Side-chain recognition between a minibinder and an archaeal HPt domain

The target is an HPt (histidine phosphotransfer) domain-containing protein from Nitrososphaerota, and the sequence used may be one domain of it.

Target sequence: MSDEFIKIATNEINDDISQMERILESCINDETIKLNAEKFQKHTHKIKGLAPMMGKEELGSISALLDEIFKKFIQGEHFDGIFEVLLATIPAMKDSVMDAKYDLDSITNQVKNILSKQ

Starting binder, 92 residues: MKREELRERIEKLIKELFEPRPKGNKEEAKEILKELMYELAPYLDDKRRKLLIAFMNSGNFKKLVESFGANSYDDLIDFFDYILDEAAENID

Folding the sequences together gives this model.
Amino acid sequence: MSDEFIKIATNEINDDISQMERILESCINDETIKLNAEKFQKHTHKIKGLAPMMGKEELGSISALLDEIFKKFIQGEHFDGIFEVLLATIPAMKDSVMDAKYDLDSITNQVKNILSKQ
Amino acid sequence: MKREELRERIEKLIKELFEPRPKGNKEEAKEILKELMYELAPYLDDKRRKLLIAFMNSGNFKKLVESFGANSYDDLIDFFDYILDEAAENID
């Protein structure tokens, strides 16, 4: 069965989310998110690749949306409200890893709204 | 080997995995999977090699290969793109 893959991938995703939490602790607003976009993007890129392979489709979707936002930050774009959204999003991603029933719909919509306004 | 050369080889193998073929040709898919592993393994540390081997043997991967869906192709590309980024730090 696939227990070994799930265990390894879960540890990787949890580590990536923990690193994003640490980066977020150094941020105070949208501009500081932008300044750290490359660091965030490395972790969202990994989670985007791993989460769907574990059957975590919603986590994969949020990670892909965040990955797109961070790529656009790196290109020089702005996203008003991203700091407040990340304060909610990163903890929700963490809670969703071990809880299959964790509902990510509201957070996903918040991230989509950030992306659509720019 | 450069990262771009490795990426091209991996993308070619993934495209071959999703080419139309007679229903139930699992032996051809297994050979493509072996080749993917042989191309990547020399450039991965033990942790990533274990991850790749575990994935290739998982029920989720088998379902992905058998589904032939467009989302399955994109998800697999994203997964191997992550693997390639890890391998790139051991290339050049």

The site is largely helical. Target F5, I8, L50, P52 and M53 offer nonpolar surface, bordered by E4, E12, H45, K46 and K48, and the binder meets them with helices 3, 4 and 5. All structures and statements about binding here come from computation, not experiment. Substitutions always belong to the binder, and each mutant is built from and compared with the reference, the best design up to that point.

Following A54S+N60M+D81Y+D85H, the complex is predicted to be less stable. In the reference, binder A54 rests on target E4 and F5, N60 hydrogen-bonds to the backbone of target M53, and D85 bonds to target H45, which D81 only grazes. Methionine cannot reproduce the amide's hydrogen bond, but the mutant has no reliable docking geometry, so the cause is uncertain.

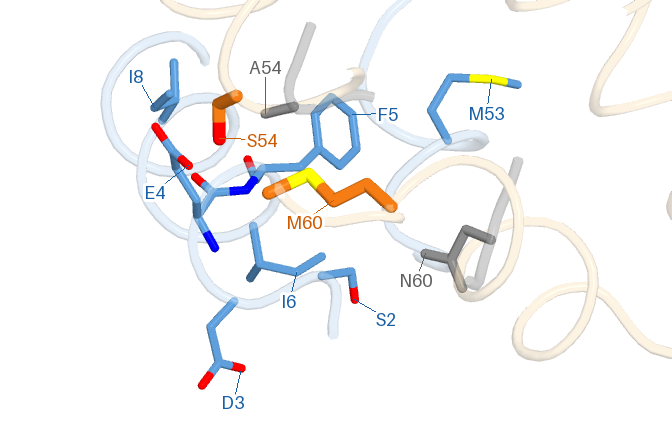
N60M and A54S overlaid on the reference pose near target E4, F5 and M53, with old side chains gray, new ones orange and target residues blue. Each close-up shows one of several predicted models, with close polar atoms joined by dashes; the discussion ignores those that don't recur across predictions.

Binding is evaluated for F79M+D85H, which is predicted to hurt it. Binder F79 lies across target G49, L50 and M53, where the side-chain-free glycine leaves room for a ring. Flexible methionine may cover this surface less well, though the partner of target H45 changes too, and the model cannot place the mutant with confidence.

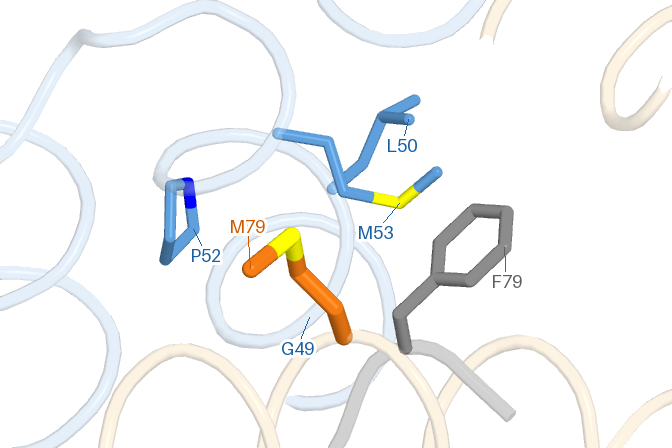
F79M beside target G49, L50, P52 and M53.

A change is made to the binder, F55V+N60A, and the predicted outcome is a decline in binding. Binder F55 originally touches target F5 and M53, while alanine at 60 lacks the group that bonds to the target backbone. No dependable complex emerges to separate the two effects.

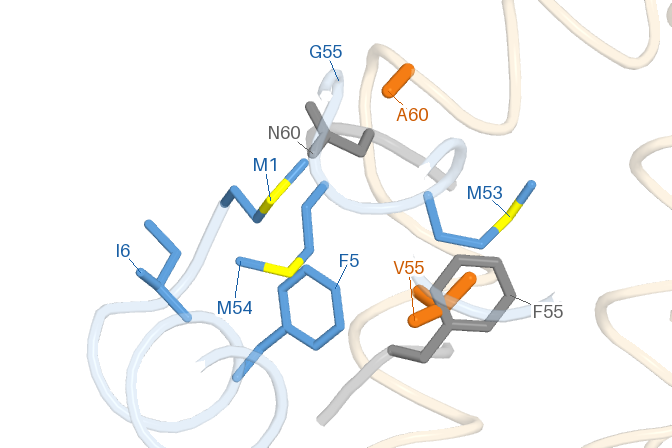
N60A and F55V near target F5 and M53.

With A54G+D81E+Y82R+D85Y, the modelled complex is less stable. Binder Y82 packs against target K46 and L50, so arginine would bring positive charge near a lysine, while glycine removes the methyl group facing target E4 and F5. Both are plausible costs, but the mutant's position is unresolved.

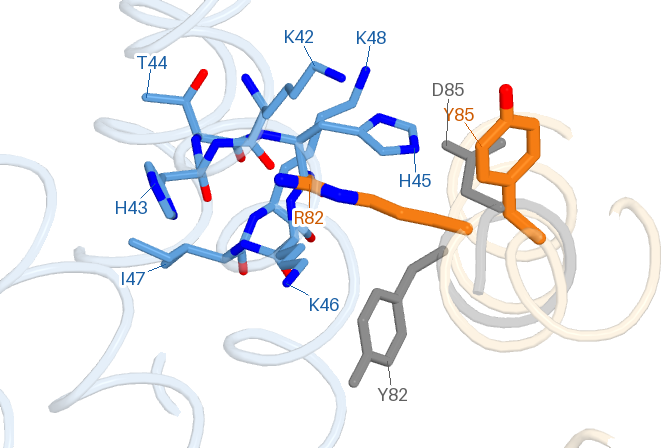
Y82R and D85Y overlaid on the reference pose near target H45, K46 and K48.

Testing K47F+F55S gives a prediction of weaker binding. Phenylalanine cannot keep the salt bridge from binder K47 to target E12, and serine puts a polar group where a ring met target F5 and M53. The calculation does not settle on a bound arrangement.

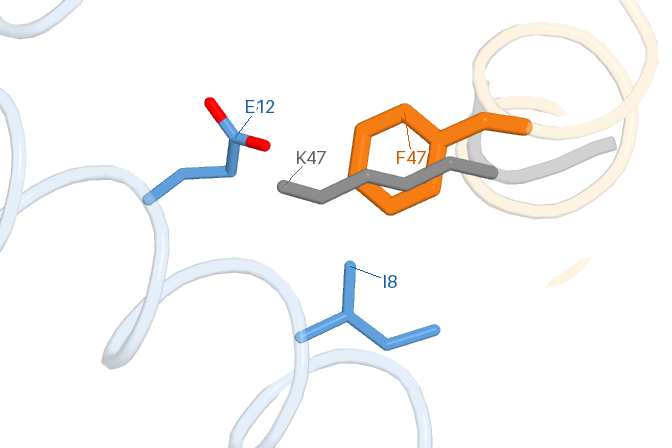
K47F beside target I8 and E12.

The binder receives G59A+L64I+L76Q+D85N, and predicted binding declines. Binder L64 contacts target M53, L76 brushes the same residue, and loop residue G59 just reaches target S2. Glutamine adds polarity near the methionine, and asparagine removes the charge facing target H45. Without a trustworthy pose, no one substitution can be blamed.

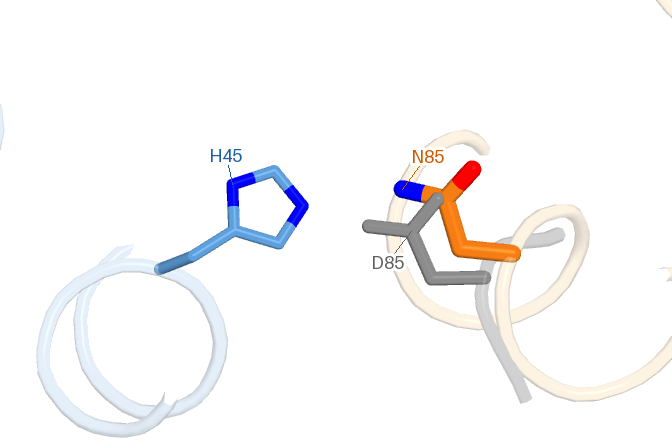
D85N beside target H45.

After K47A+L51F, the complex is expected to be less stable. Alanine removes the lysine's bridge to target E12, and a rigid ring replaces the leucine fitted against target F5 and I8. Lost charge pairing or crowding could contribute, though the docking is too uncertain to tell.

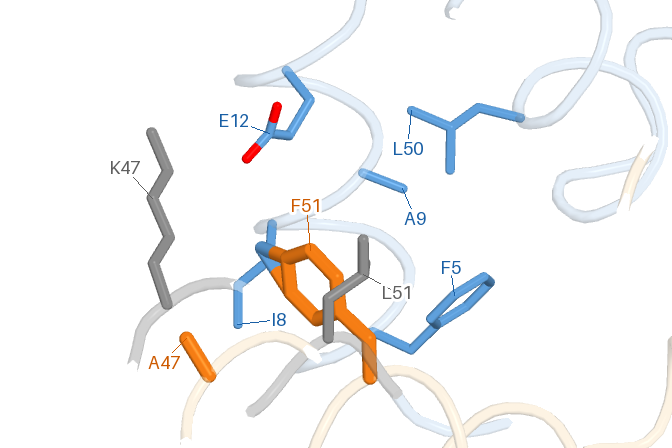
L51F and K47A near target F5, I8 and E12.

Evaluation of A54Y+F79Y indicates that it hurts predicted binding. Tyrosine needs far more room than binder A54 occupies against target E4 and F5, and at 79 it brings a hydroxyl to the nonpolar patch of target G49, L50 and M53. These remain chemical arguments, since no credible complex is obtained.

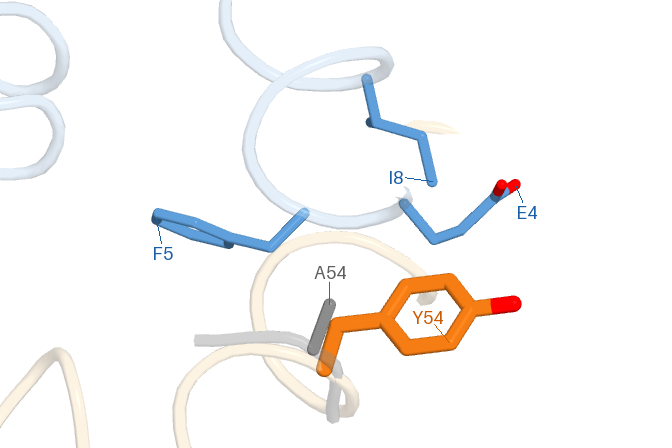
A54Y beside target E4, F5 and I8.

For the change D75A+D78T+D85T+E86Q, the computed outcome is a decline. Helix 5 loses its acids next to target P52 and M53 (binder D75), K48 (D78), H45 (D85) and, marginally, K46 (E86). Less attraction to the target's lysines is a possible explanation, but the binding mode is undefined.

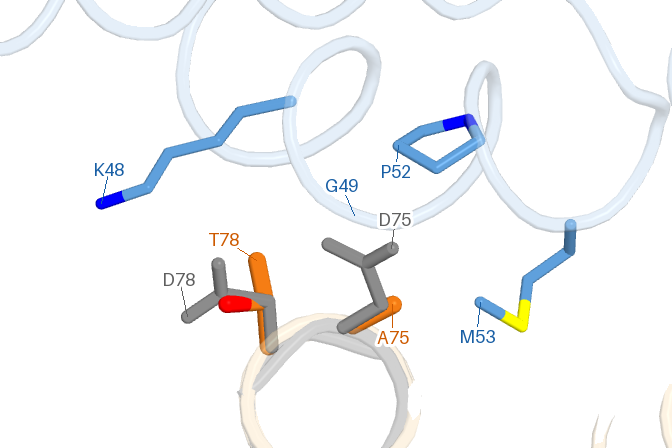
D75A and D78T near target K48, G49, P52 and M53.

Following D75A+Y82M, the complex is predicted to be more stable. Binder A75 only skims target P52 and M53, where aspartate pressed against them, and M82 retains the tyrosine's contacts with target K46 and L50. Removing a carboxylate from nonpolar surroundings may lower the cost of shedding water, although either substitution could be responsible. Both are kept in the new reference.

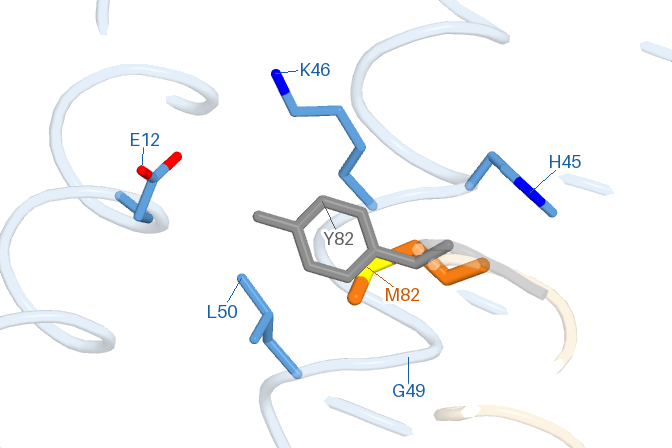
Y82M among target E12, H45, K46, G49 and L50.

Binding is evaluated for R48L+F55G+K62M+L76F, which is predicted to help greatly. Binder F76 packs against target M53, which leucine hardly reached. G55 gives up most of the former ring's contacts, while binder N60 and F61 now meet target F5, suggesting that the surfaces settle together differently. Binder L48 loses both a salt bridge to target E12 and a like-charge approach to target K46, which binder K47 now nears instead. Binder L51 leaves target L50, and position 62 makes no lasting contact either way.

The credit cannot be divided, but the ring at 55 is evidently dispensable in this setting, despite the earlier valine and serine mutants. All four substitutions enter the reference.

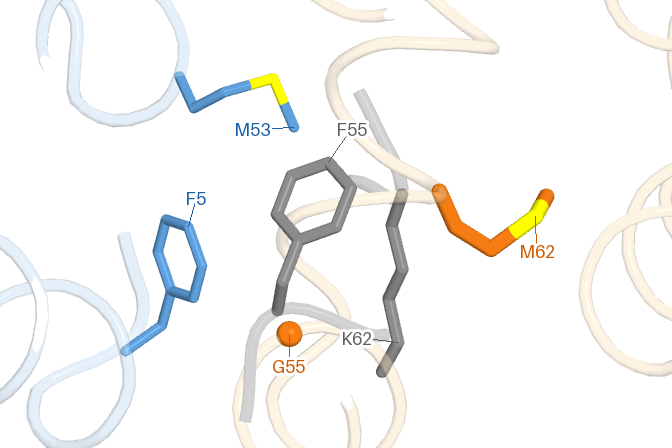
F55G and K62M with target F5 and M53.

A change is made to the binder, R7E+E86Q, and the predicted outcome is a steep decline in binding. Position 7, on helix 1, has no steady contact with the target in either form. Binder E86 now lies against target K46, and glutamine loses that contact, perhaps for want of negative charge. The interface also shifts: binder K47 trades target E12 for D15, and binder N60 leaves target F5 as L64 reaches it. The reference is unchanged.

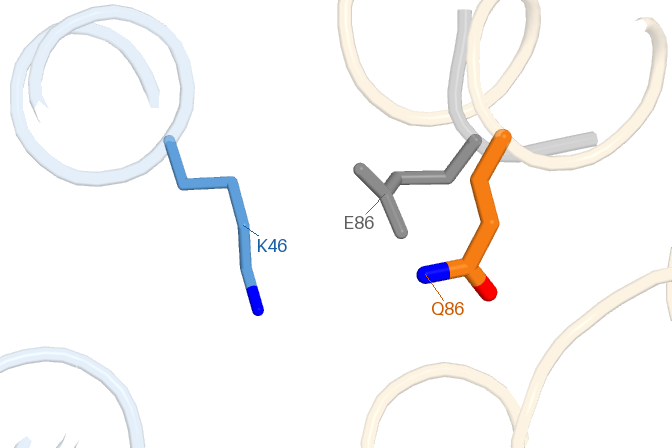
E86Q beside target K46.

With L51I+F76L, the modelled complex is much less stable. Binder I51 keeps target F5 and I8 and adds E12 and L50, while L76 still touches target M53. However, the bridge from binder K47 to target E12 disappears, as does the contact of binder A54 with target E4. The branched isoleucine may displace its neighbours, or leucine may cover the methionine less well than a ring does.

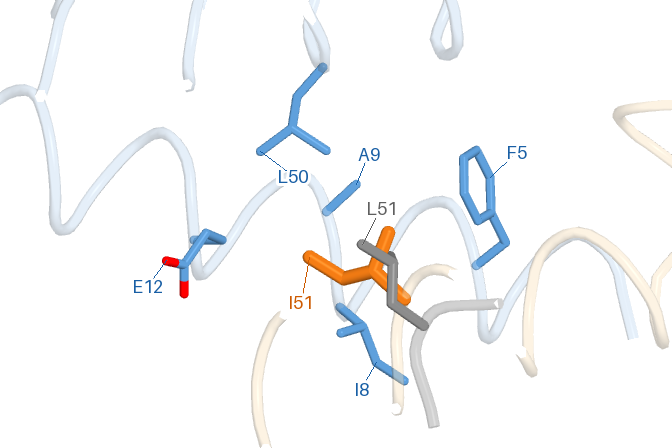
L51I among target F5, I8, A9, E12 and L50.

Testing K47R+D85T gives a prediction of stronger binding. Binder R47 keeps the salt bridge to target E12 and remains near target K46, while T85 stays against target H45 without the aspartate's hydrogen bond. Arginine's broad charged group may pair better with glutamate, but the contacts do not explain the gain. They do suggest that the bond from position 85 is expendable. This mutant becomes the reference.

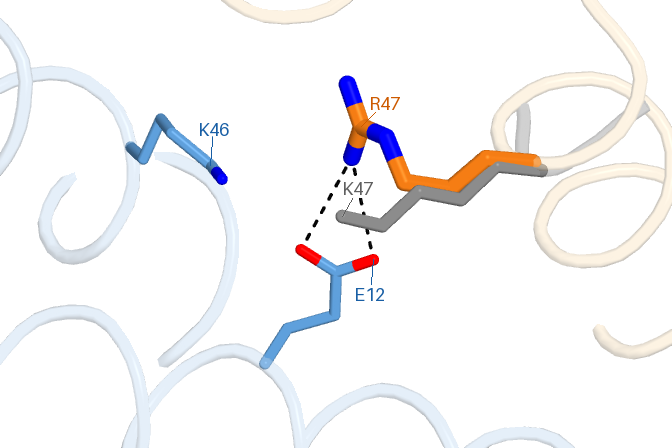
K47R with target E12 and K46.

The binder receives F76I+E86Q, and predicted binding falls sharply. Binder I76 still meets target M53, but Q86 again loses target K46, and binder F79 lifts away from target G49. Each position has now featured in another large decline, which points toward the ring at 76 and the glutamate at 86 without isolating either.

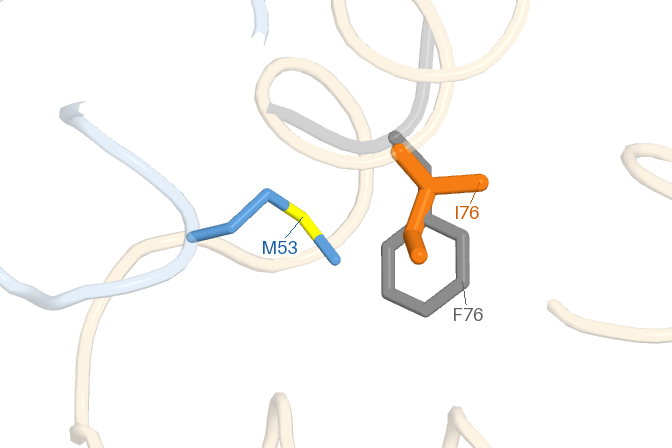
F76I beside target M53.

After L51F+E86D, the complex is expected to be far less stable. Phenylalanine again adds bulk where binder L51 meets target F5 and I8. Aspartate preserves the charge at 86 but has less reach toward target K46. Either mismatch could matter, and no convincing bound structure is found.

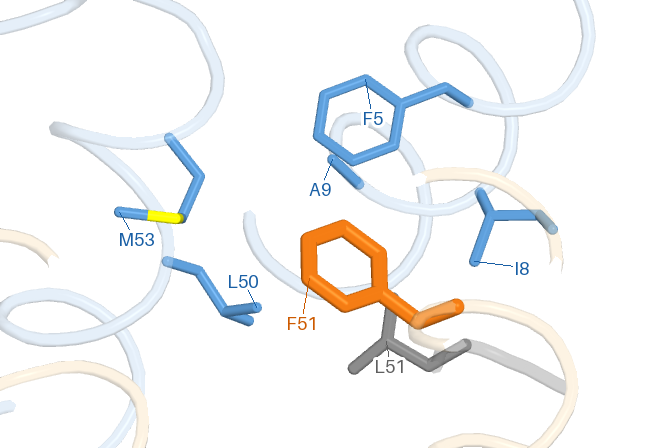
L51F near target F5, I8, L50 and M53.

Evaluation of D78W+D81T indicates severe harm to predicted binding. In the reference, binder D78 lies against target K48 and D81 hydrogen-bonds to target H45. A bulky indole and a short neutral side chain plausibly suit this basic edge less well than the acids do, though the mutant cannot be reliably positioned.

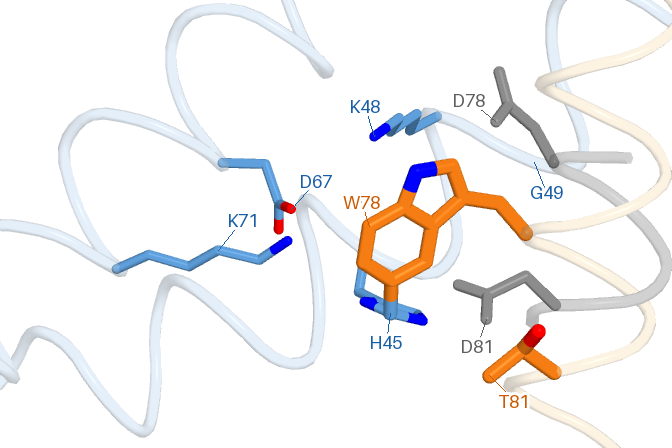
D78W and D81T near target H45, K48 and G49.

For the change N60S+A75D, the computed outcome is a decline. Binder S60 stays on target F5, but hydrogen-bonds to target D3 in place of the M53 backbone. The restored binder D75 touches target P52 and sits near the like charge of target E57. That repulsion fits the earlier gain with alanine, although the exchanged hydrogen bond may also contribute.

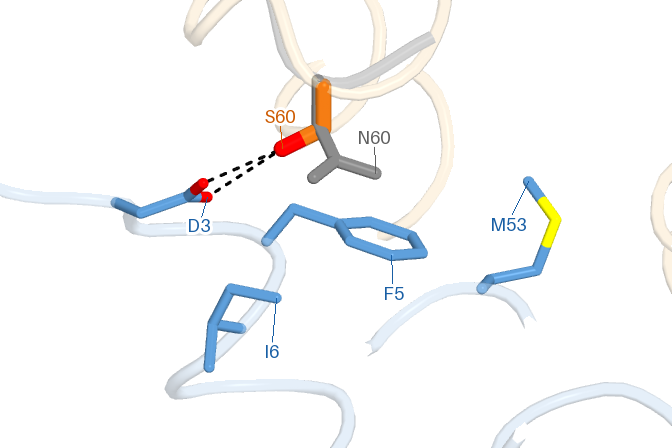
N60S among target D3, F5, I6 and M53.

The best design overall is therefore the mutant that introduced K47R+D85T, carrying K47R+R48L+F55G+K62M+D75A+L76F+Y82M+D85T relative to the start. Its interface is modelled with confidence, and its predicted binding is far better than that of the starting binder.

Final binder: MKREELRERIEKLIKELFEPRPKGNKEEAKEILKELMYELAPYLDDRLRKLLIAGMNSGNFMKLVESFGANSYDAFIDFFDMILTEAAENID

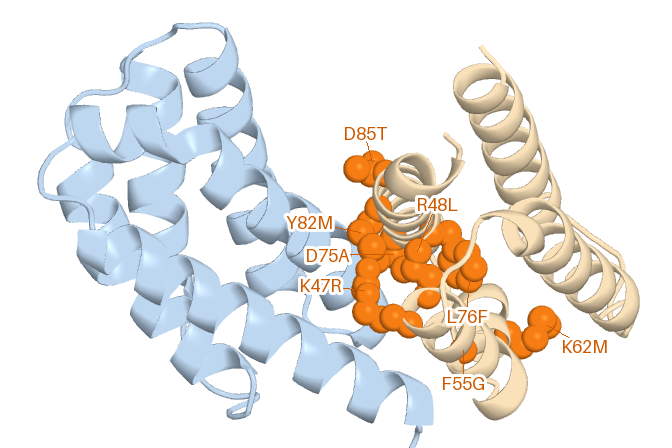
The whole final complex, with the target pale blue, the binder pale orange and side chains that differ from the start as orange spheres.

Because every mutant combines substitutions, the preferences of single positions are inferences. The predictions favor a nonpolar centre over target F5, I8, L50 and M53, built from binder L51, F61, L64, F76, F79 and M82. They favor small residues at binder 54, 55 and 75, and asparagine at 60 to bond with the backbone of target M53. Around the rim they favor arginine at 47 for target E12, acids at 78, 81 and 86 for target K48, H45 and K46, and room for a neutral threonine at 85.

The predictions argue against isoleucine or phenylalanine at binder 51, a large ring at 54, aliphatic replacements for the rings at 76 and 79, an acid at 75, an uncharged residue at 47, and neutralizing the acids at 78, 81 and 86 or shortening the glutamate at 86.